Q: The target is a DUF192 domain-containing protein from Sporomusaceae, with this sequence: MQLRNLSRSNQVLVEELQVADTVWKRLRGLLGRKQLGENEGMVIVPSNAVHTIGMAFALDLLFLGCDGTILKVEPDVRPWRMRFCWKAHAVVELPAGSLQHLSCQVGEQVAWN

The starting design is an 83-residue minibinder: SKKERARKILRKALEYYEKNGDPTPENIEKAKELFAKLLDAVADEDEEEADAIVEELKKLFKDPEVYKMMAAYVFEAQAELEN

This is the structural model for those sequences.
Amino acid sequence: MQLRNLSRSNQVLVEELQVADTVWKRLRGLLGRKQLGENEGMVIVPSNAVHTIGMAFALDLLFLGCDGTILKVEPDVRPWRMRFCWKAHAVVELPAGSLQHLSCQVGEQVAWN
Amino acid sequence: SKKERARKILRKALEYYEKNGDPTPENIEKAKELFAKLLDAVADEDEEEADAIVEELKKLFKDPEVYKMMAAYVFEAQAELEN
């Protein structure tokens, strides 16, 4: 699946987006986390919080509303951190540094398919 | 309640620490205090306080195998607060 910025003529933000639910998120918490590849991302839905406890690498995060609106952008979230956006309905996890190269801002709308 | 379910999960984390970590009475009481403060910080969306508490928990859970299991319990407890 791809993540696209609808506010920027459907520009592709992530070429290989994995979609996961809360059950998968809980299993991943028990099994450990693998670092995402350069063109990869993961969207977890529903979700409104992330932690990086026990991780060996940083993440870039997008918090999305139920309509795909970007509510919060968190670059370079280091290990042993927690981030929240209780209004969010989904969280996109990206390799650290991705947001330096991607065109997306709070208020813009994204979608995946 | 969500907070009570999260506390129950964190009590399991404390029991695991007592069996597998390096607990002293002081460390056990510190862990209980930090878990209670962490739940409040998460509920209040206080990211700076949550980060500070997580760093203190890291110091208590020095053994990688112990803190990996503690991280799994913290993740499970946080998931209860999301709903």

How does it sit on the target?

A: All structures and outcomes here come from computation, not measurement. The binder's V42, in helix 2, and E45, in the following loop, rest against target F84. Along helix 3, binder E47, D51 and E55 form salt bridges with target K72, R83 and R81 respectively, while V54 meets a hydrophobic patch of target I53, W80 and M82. Helix 4 also covers target I53, and sets binder F75 against target K25, R26, G29 and H51.

Q: Taking that as the working design, where does the E47D/K58A candidate land?

A: Far below it, with no reliable binding arrangement predicted. Besides pairing with target K72, binder E47 hydrogen-bonds to the backbone of target F84, and binder K58 lies against target W80. The shorter aspartate may not reach those partners, and alanine offers tryptophan little surface. Either mutation could be responsible.

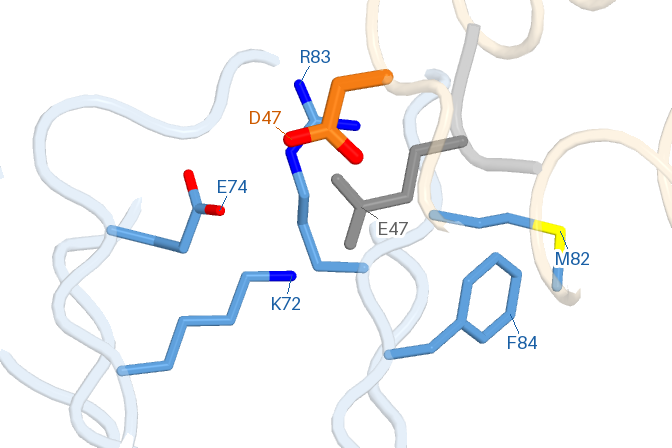
E47D overlaid on the earlier pose near target K72, R83 and F84, with the old side chain gray, the new one orange and target residues blue. In every panel, a dashed line is a polar contact in that particular model; the description keeps to bonds found in a majority of the models.

Q: What consequence does E45D/F75Y have for binding?

A: Predicted binding becomes much weaker, and the binder's placement is uncertain. Binder E45 rests on target F84 and W86, which a shorter side chain may cover poorly. Tyrosine adds a hydroxyl to a ring already against the target and may crowd it. The two effects cannot be separated.

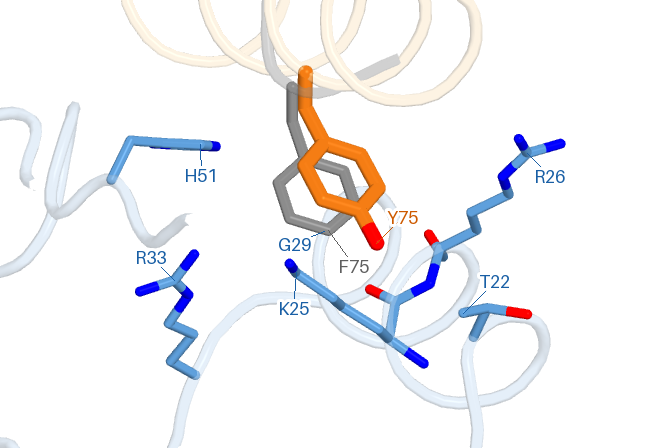
F75Y overlaid on the earlier pose near target K25, R26, G29 and H51.

Q: What's the verdict on V42F?

A: Strongly unfavorable: far weaker predicted binding, without a dependable model of the complex. Binder V42 fits against target M82 and F84. Phenylalanine is also hydrophobic, so its bulky, rigid ring is the likelier problem.

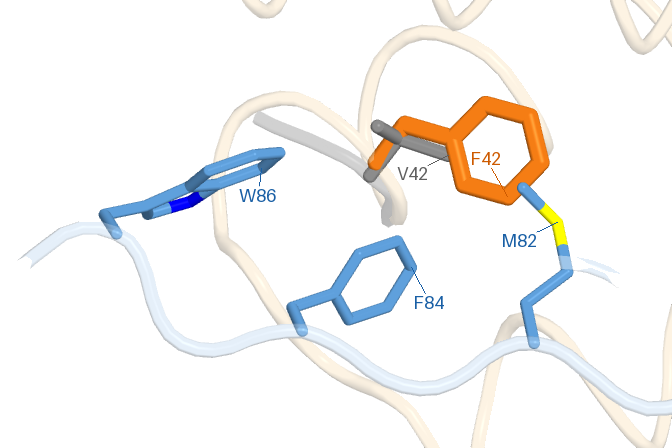
V42F overlaid on the earlier pose beside target M82, F84 and W86.

Q: Does E45Q/V54I bind more tightly than the working design?

A: Yes, it is predicted to, and it becomes the working design. Binder Q45 keeps the contacts with target F84 and W86 while shedding a charge. I54 meets the same target I53, W80 and M82, perhaps filling the patch better with its extra carbon. The backbone of binder F75 also gains a hydrogen bond to target H51. Neither mutation can be credited alone.

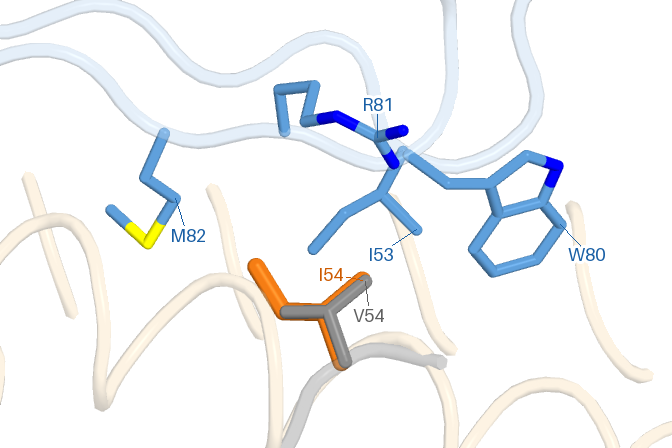
V54I among target I53, W80, R81 and M82.

Q: I'm deciding whether to order E47D/D51P. Is it better or worse than the working design?

A: Much worse; predicted binding drops and no clear placement emerges. Binder D51 pairs with target R83 and hydrogen-bonds to the backbone of target M82. Proline can do neither and tends to distort helices, while E47D may compromise another salt bridge from helix 3.

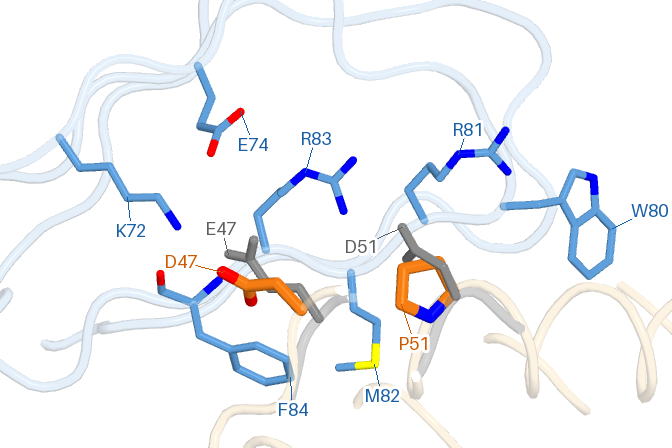
E47D/D51P overlaid on the earlier pose near target K72, M82, R83 and F84.

Q: Where does D51Q/K58L land relative to the working design?

A: Far below it, with no trustworthy complex predicted. Glutamine removes the binder charge facing target R83, and leucine puts a branched side chain where lysine lies along target W80. Losing the salt bridge is a plausible cause, though this pair does not isolate it.

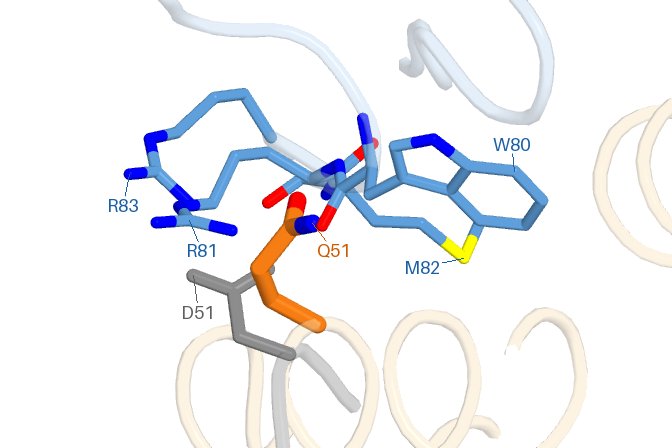
D51Q overlaid on the earlier pose beside target R81, M82 and R83.

Q: What does F75S do to binding?

A: Predicted binding becomes much stronger, so F75S joins E45Q/V54I in the working design. Where the phenylalanine on helix 4 leans on target H51, serine hydrogen-bonds to it, keeps the existing backbone bond and touches target V23. Binder A50 loses contact with target M82. A small polar side chain probably suits the histidine better and lets the helix settle.

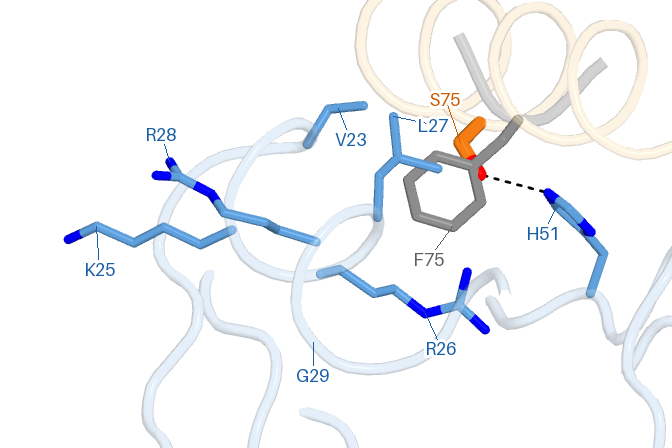
F75S with target V23, K25, R26 and H51.

Q: What's the binding verdict on Q45V/K68V?

A: Unfavorable: binding is expected to be far weaker, and the new contacts are uncertain. In the working design, Q45 lies on target F84 and W86 and hydrogen-bonds to the W86 backbone, while binder K68 in helix 4 touches target L31. Short, branched valine may lack the reach at either site, and it is also less at home in a helix.

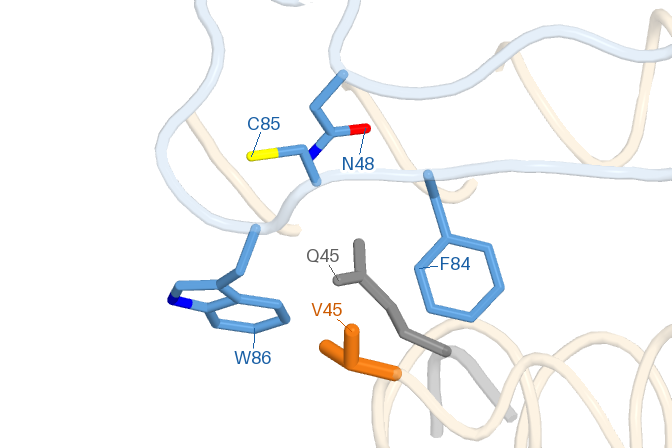
Q45V near target N48, F84, C85 and W86.

Q: Does I54D/K58Y hold the target more tightly than the working design does?

A: No, far less tightly in the predictions, which yield no convincing complex. Aspartate puts a charge into the target's I53, W80 and M82 patch, where shedding its water is probably costly. Tyrosine at binder position 58 may also crowd target W80.

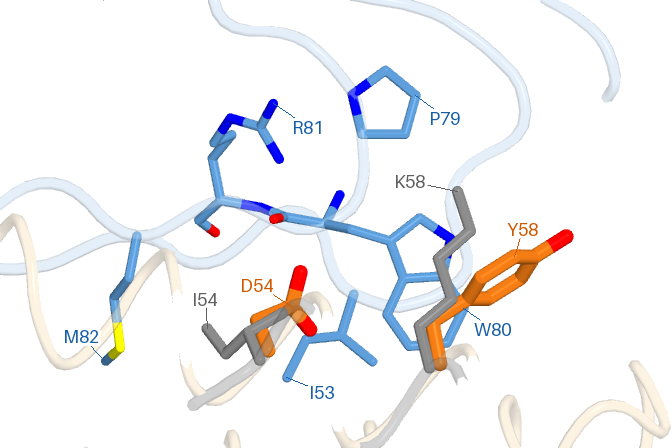
I54D/K58Y overlaid on the earlier pose against target I53, W80 and M82.

Q: If I order E47W/I54M, should I expect better or worse binding?

A: Much worse; predicted binding falls, with no settled arrangement. Tryptophan gives up the salt bridge to target K72 and adds considerable bulk. Methionine keeps binder position 54 hydrophobic but changes its shape, so it may contribute too.

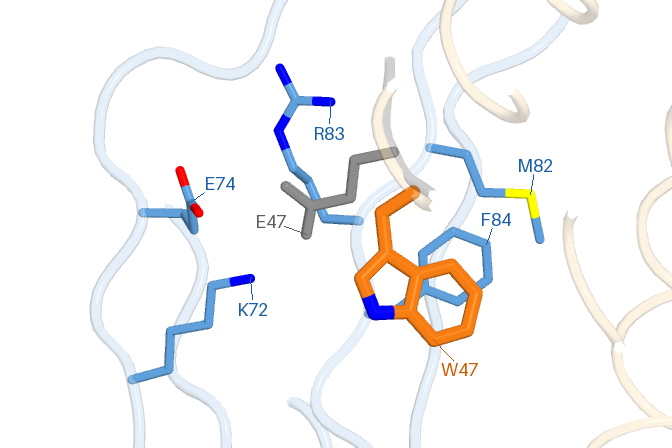
E47W overlaid on the earlier pose near target K72, E74, R83 and F84.

Q: Where does Q45F/D46G land?

A: On par in predicted binding, so the working design stays. Binder F45 still covers target F84 and W86, but without the hydrogen bond to the W86 backbone. Loop position 46 only grazes target F84 either way, and binder E82 loses its bond to the backbone of target A49. Aromatic packing may offset the missing bonds.

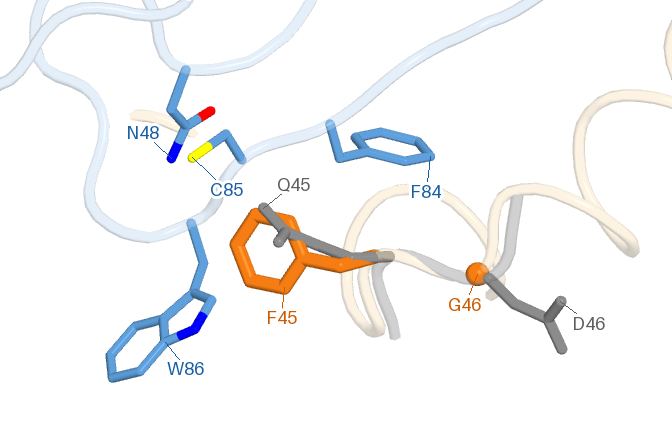
Q45F/D46G beside target N48, F84 and W86.

Q: What consequence does V42M/A72V have?

A: Modelled binding becomes stronger, and both mutations enter the working design. Binder M42 keeps target M82 but leaves F84, while V72 in helix 4 adds target W24 to the existing contact with L27. Binder Q78 loses a hydrogen bond to the backbone of target A49. Broader hydrophobic contact with the target helix may explain the gain, but neither mutation appears alone.

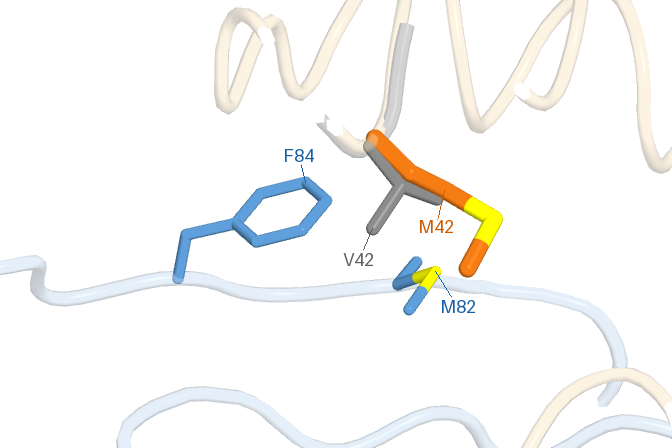
V42M beside target M82 and F84.

Q: What's the verdict on D46E/E76R?

A: Indifferent: no real change is predicted, and neither is kept. Binder position 46 still only brushes target F84. Position 76, in helix 4, skims target V23 and W24 as glutamate and just V23 as arginine. Binder M70 gains contact with target W80, but the mutated sites seem too peripheral for these swaps to matter.

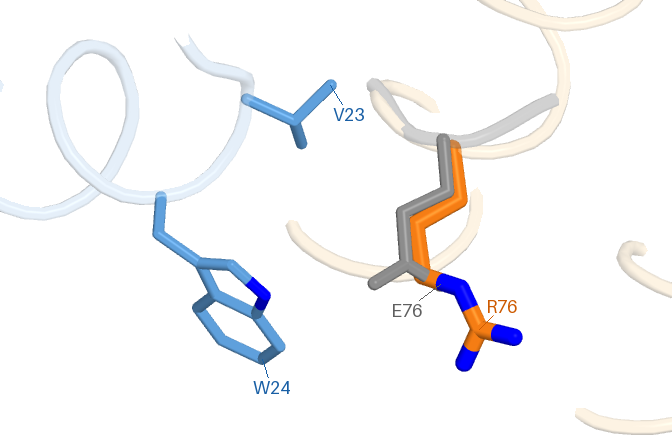
E76R near target V23 and W24.

Q: Does Q45N/E76Y bind more tightly than the working design?

A: No, it is predicted to bind far less tightly, with no dependable placement. Binder Q45 now hydrogen-bonds to target N48 as well as the W86 backbone, and asparagine, one carbon shorter, may not span them. Binder E76 hardly meets the target, though a tyrosine there could still interfere.

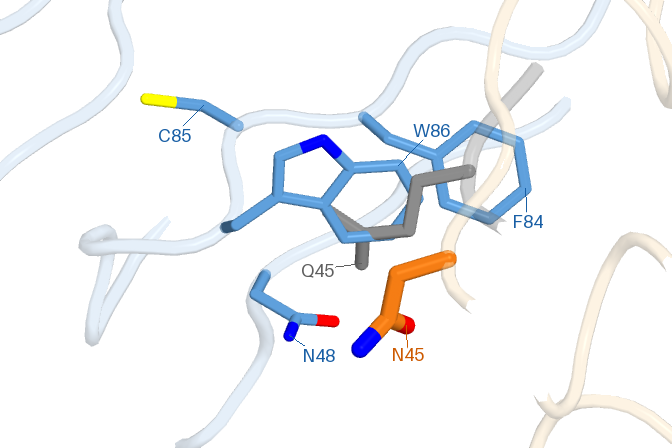
Q45N among target N48, F84, C85 and W86.

Q: I'm considering ordering A50L/A71S. Does it bind better or worse?

A: Worse; predicted binding drops. Binder L50 in helix 3 reaches target M82 as well as F84, S71 in helix 4 adds a hydrogen bond to the backbone of target I53, and binder I54 picks up target R81. However, binder Q45 loses its bonds to target N48 and W86, along with its packing against W86. The local gains may come at the price of displacing the loop.

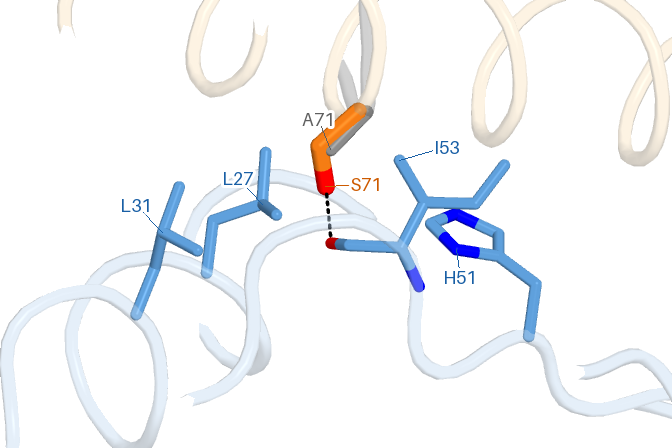
A71S near target L27, L31, H51 and I53.

Q: Where does E47D/A71M stand against the working design?

A: Far below it, and the predicted arrangement is unreliable. Binder A71 sits against target I53 with its backbone bonded to target H51, which may leave no room for methionine. E47D again shortens the side chain that reaches target K72, so the cause is ambiguous.

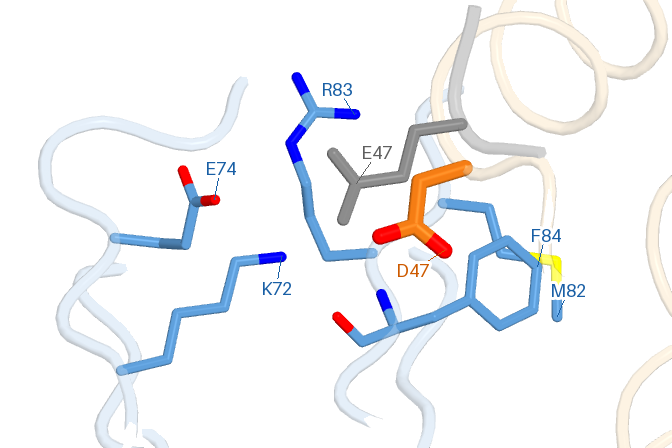
E47D overlaid on the earlier pose beside target K72, R83 and F84.

Q: How does E47D/Q78L affect binding?

A: It becomes much weaker in the predictions, leaving the interface undefined. Binder Q78 in helix 4 touches target A49 and M82, and leucine removes its polar tip. Every candidate containing E47D fares this poorly, suggesting that glutamate's length matters, although each carries a second mutation.

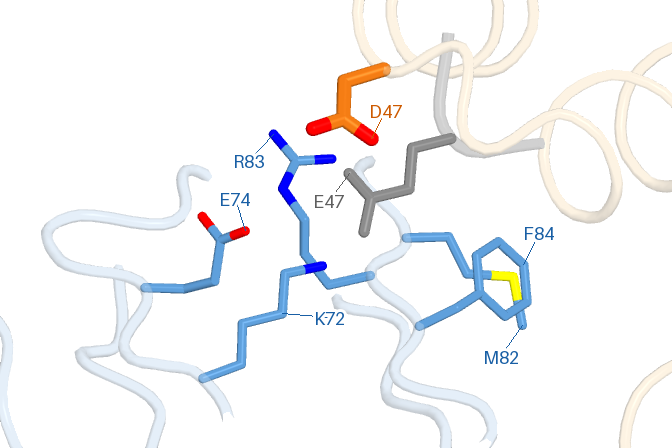
E47D overlaid on the earlier pose with target K72, E74, M82 and F84.

Q: What's the binding verdict on D51E?

A: Strongly unfavorable: predicted binding is far weaker, with no credible complex. The charge is unchanged, so geometry is the likely cause. Aspartate bonds to both target R83 and the M82 backbone, and an extra carbon may carry the carboxylate out of position.

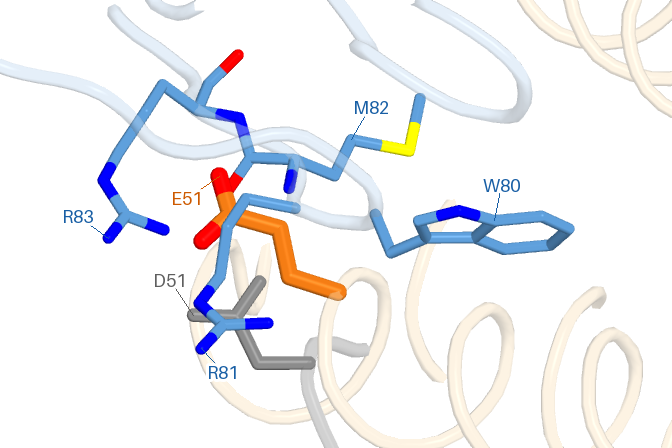
D51E overlaid on the earlier pose near target R81, M82 and R83.

Q: Does D51S/Q78I bind more tightly than the working design?

A: No, far less tightly, according to the predictions. Binder S51 keeps the bond to the target M82 backbone but trades the R83 salt bridge for a hydrogen bond. I78 still touches target A49 and M82. Binder M42 and A50 gain contact with target F84 and M82 respectively, while binder Q45 and E82 lose their bonds to target N48 and the A49 backbone. The missing charge and bonds may outweigh the added packing, and either mutation could contribute.

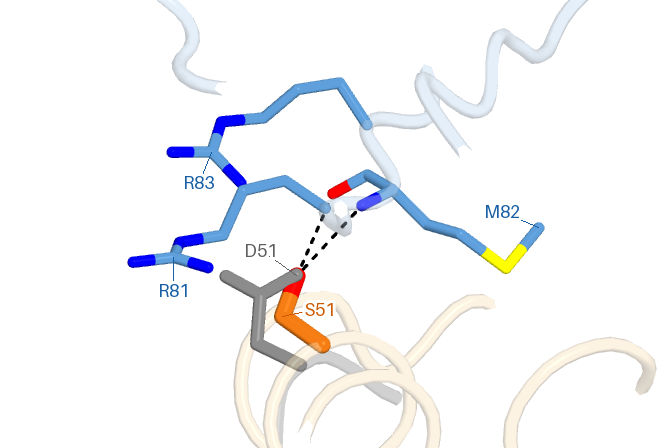
D51S beside target R81, M82 and R83.

Q: Which design comes out best overall?

A: The one carrying V42M/E45Q/V54I/A72V/F75S, with a confidently modelled interface and far better predicted binding than the start: SKKERARKILRKALEYYEKNGDPTPENIEKAKELFAKLLDAMADQDEEEADAIIEELKKLFKDPEVYKMMAVYVSEAQAELEN

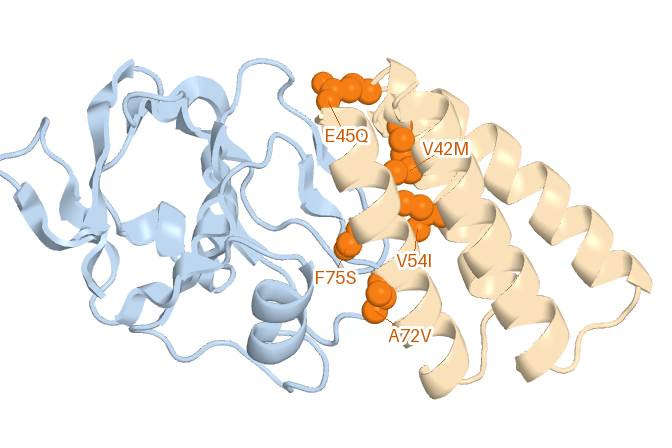
The whole final complex, with the target pale blue, the binder pale orange and side chains that differ from the start as orange spheres.

Q: What does this target want from a binder?

A: On helix 3, the predictions favor acids of particular lengths: glutamate at 47 for target K72 and the F84 backbone, and aspartate at 51 for target R83 and the M82 backbone. Beside them, they favor a hydrophobic residue such as isoleucine at 54 for target I53, W80 and M82, with binder K58 retained along W80.

On helix 4, the clearest preference is a small hydrogen-bonding serine at 75, facing target H51. The best design also keeps alanine at 71 and sets valine at 72 against target W24 and L27. It has flexible methionine at 42, and at 45 a glutamine long enough to reach target N48, F84 and W86.

The predictions argue directly against phenylalanine at binder position 42 and a longer acid at 51. With less certainty, because those mutations come in pairs, they also disfavor shortening 45 or 47, removing the charge at 47 or 51, putting a charge at 54, and enlarging 50 or 71.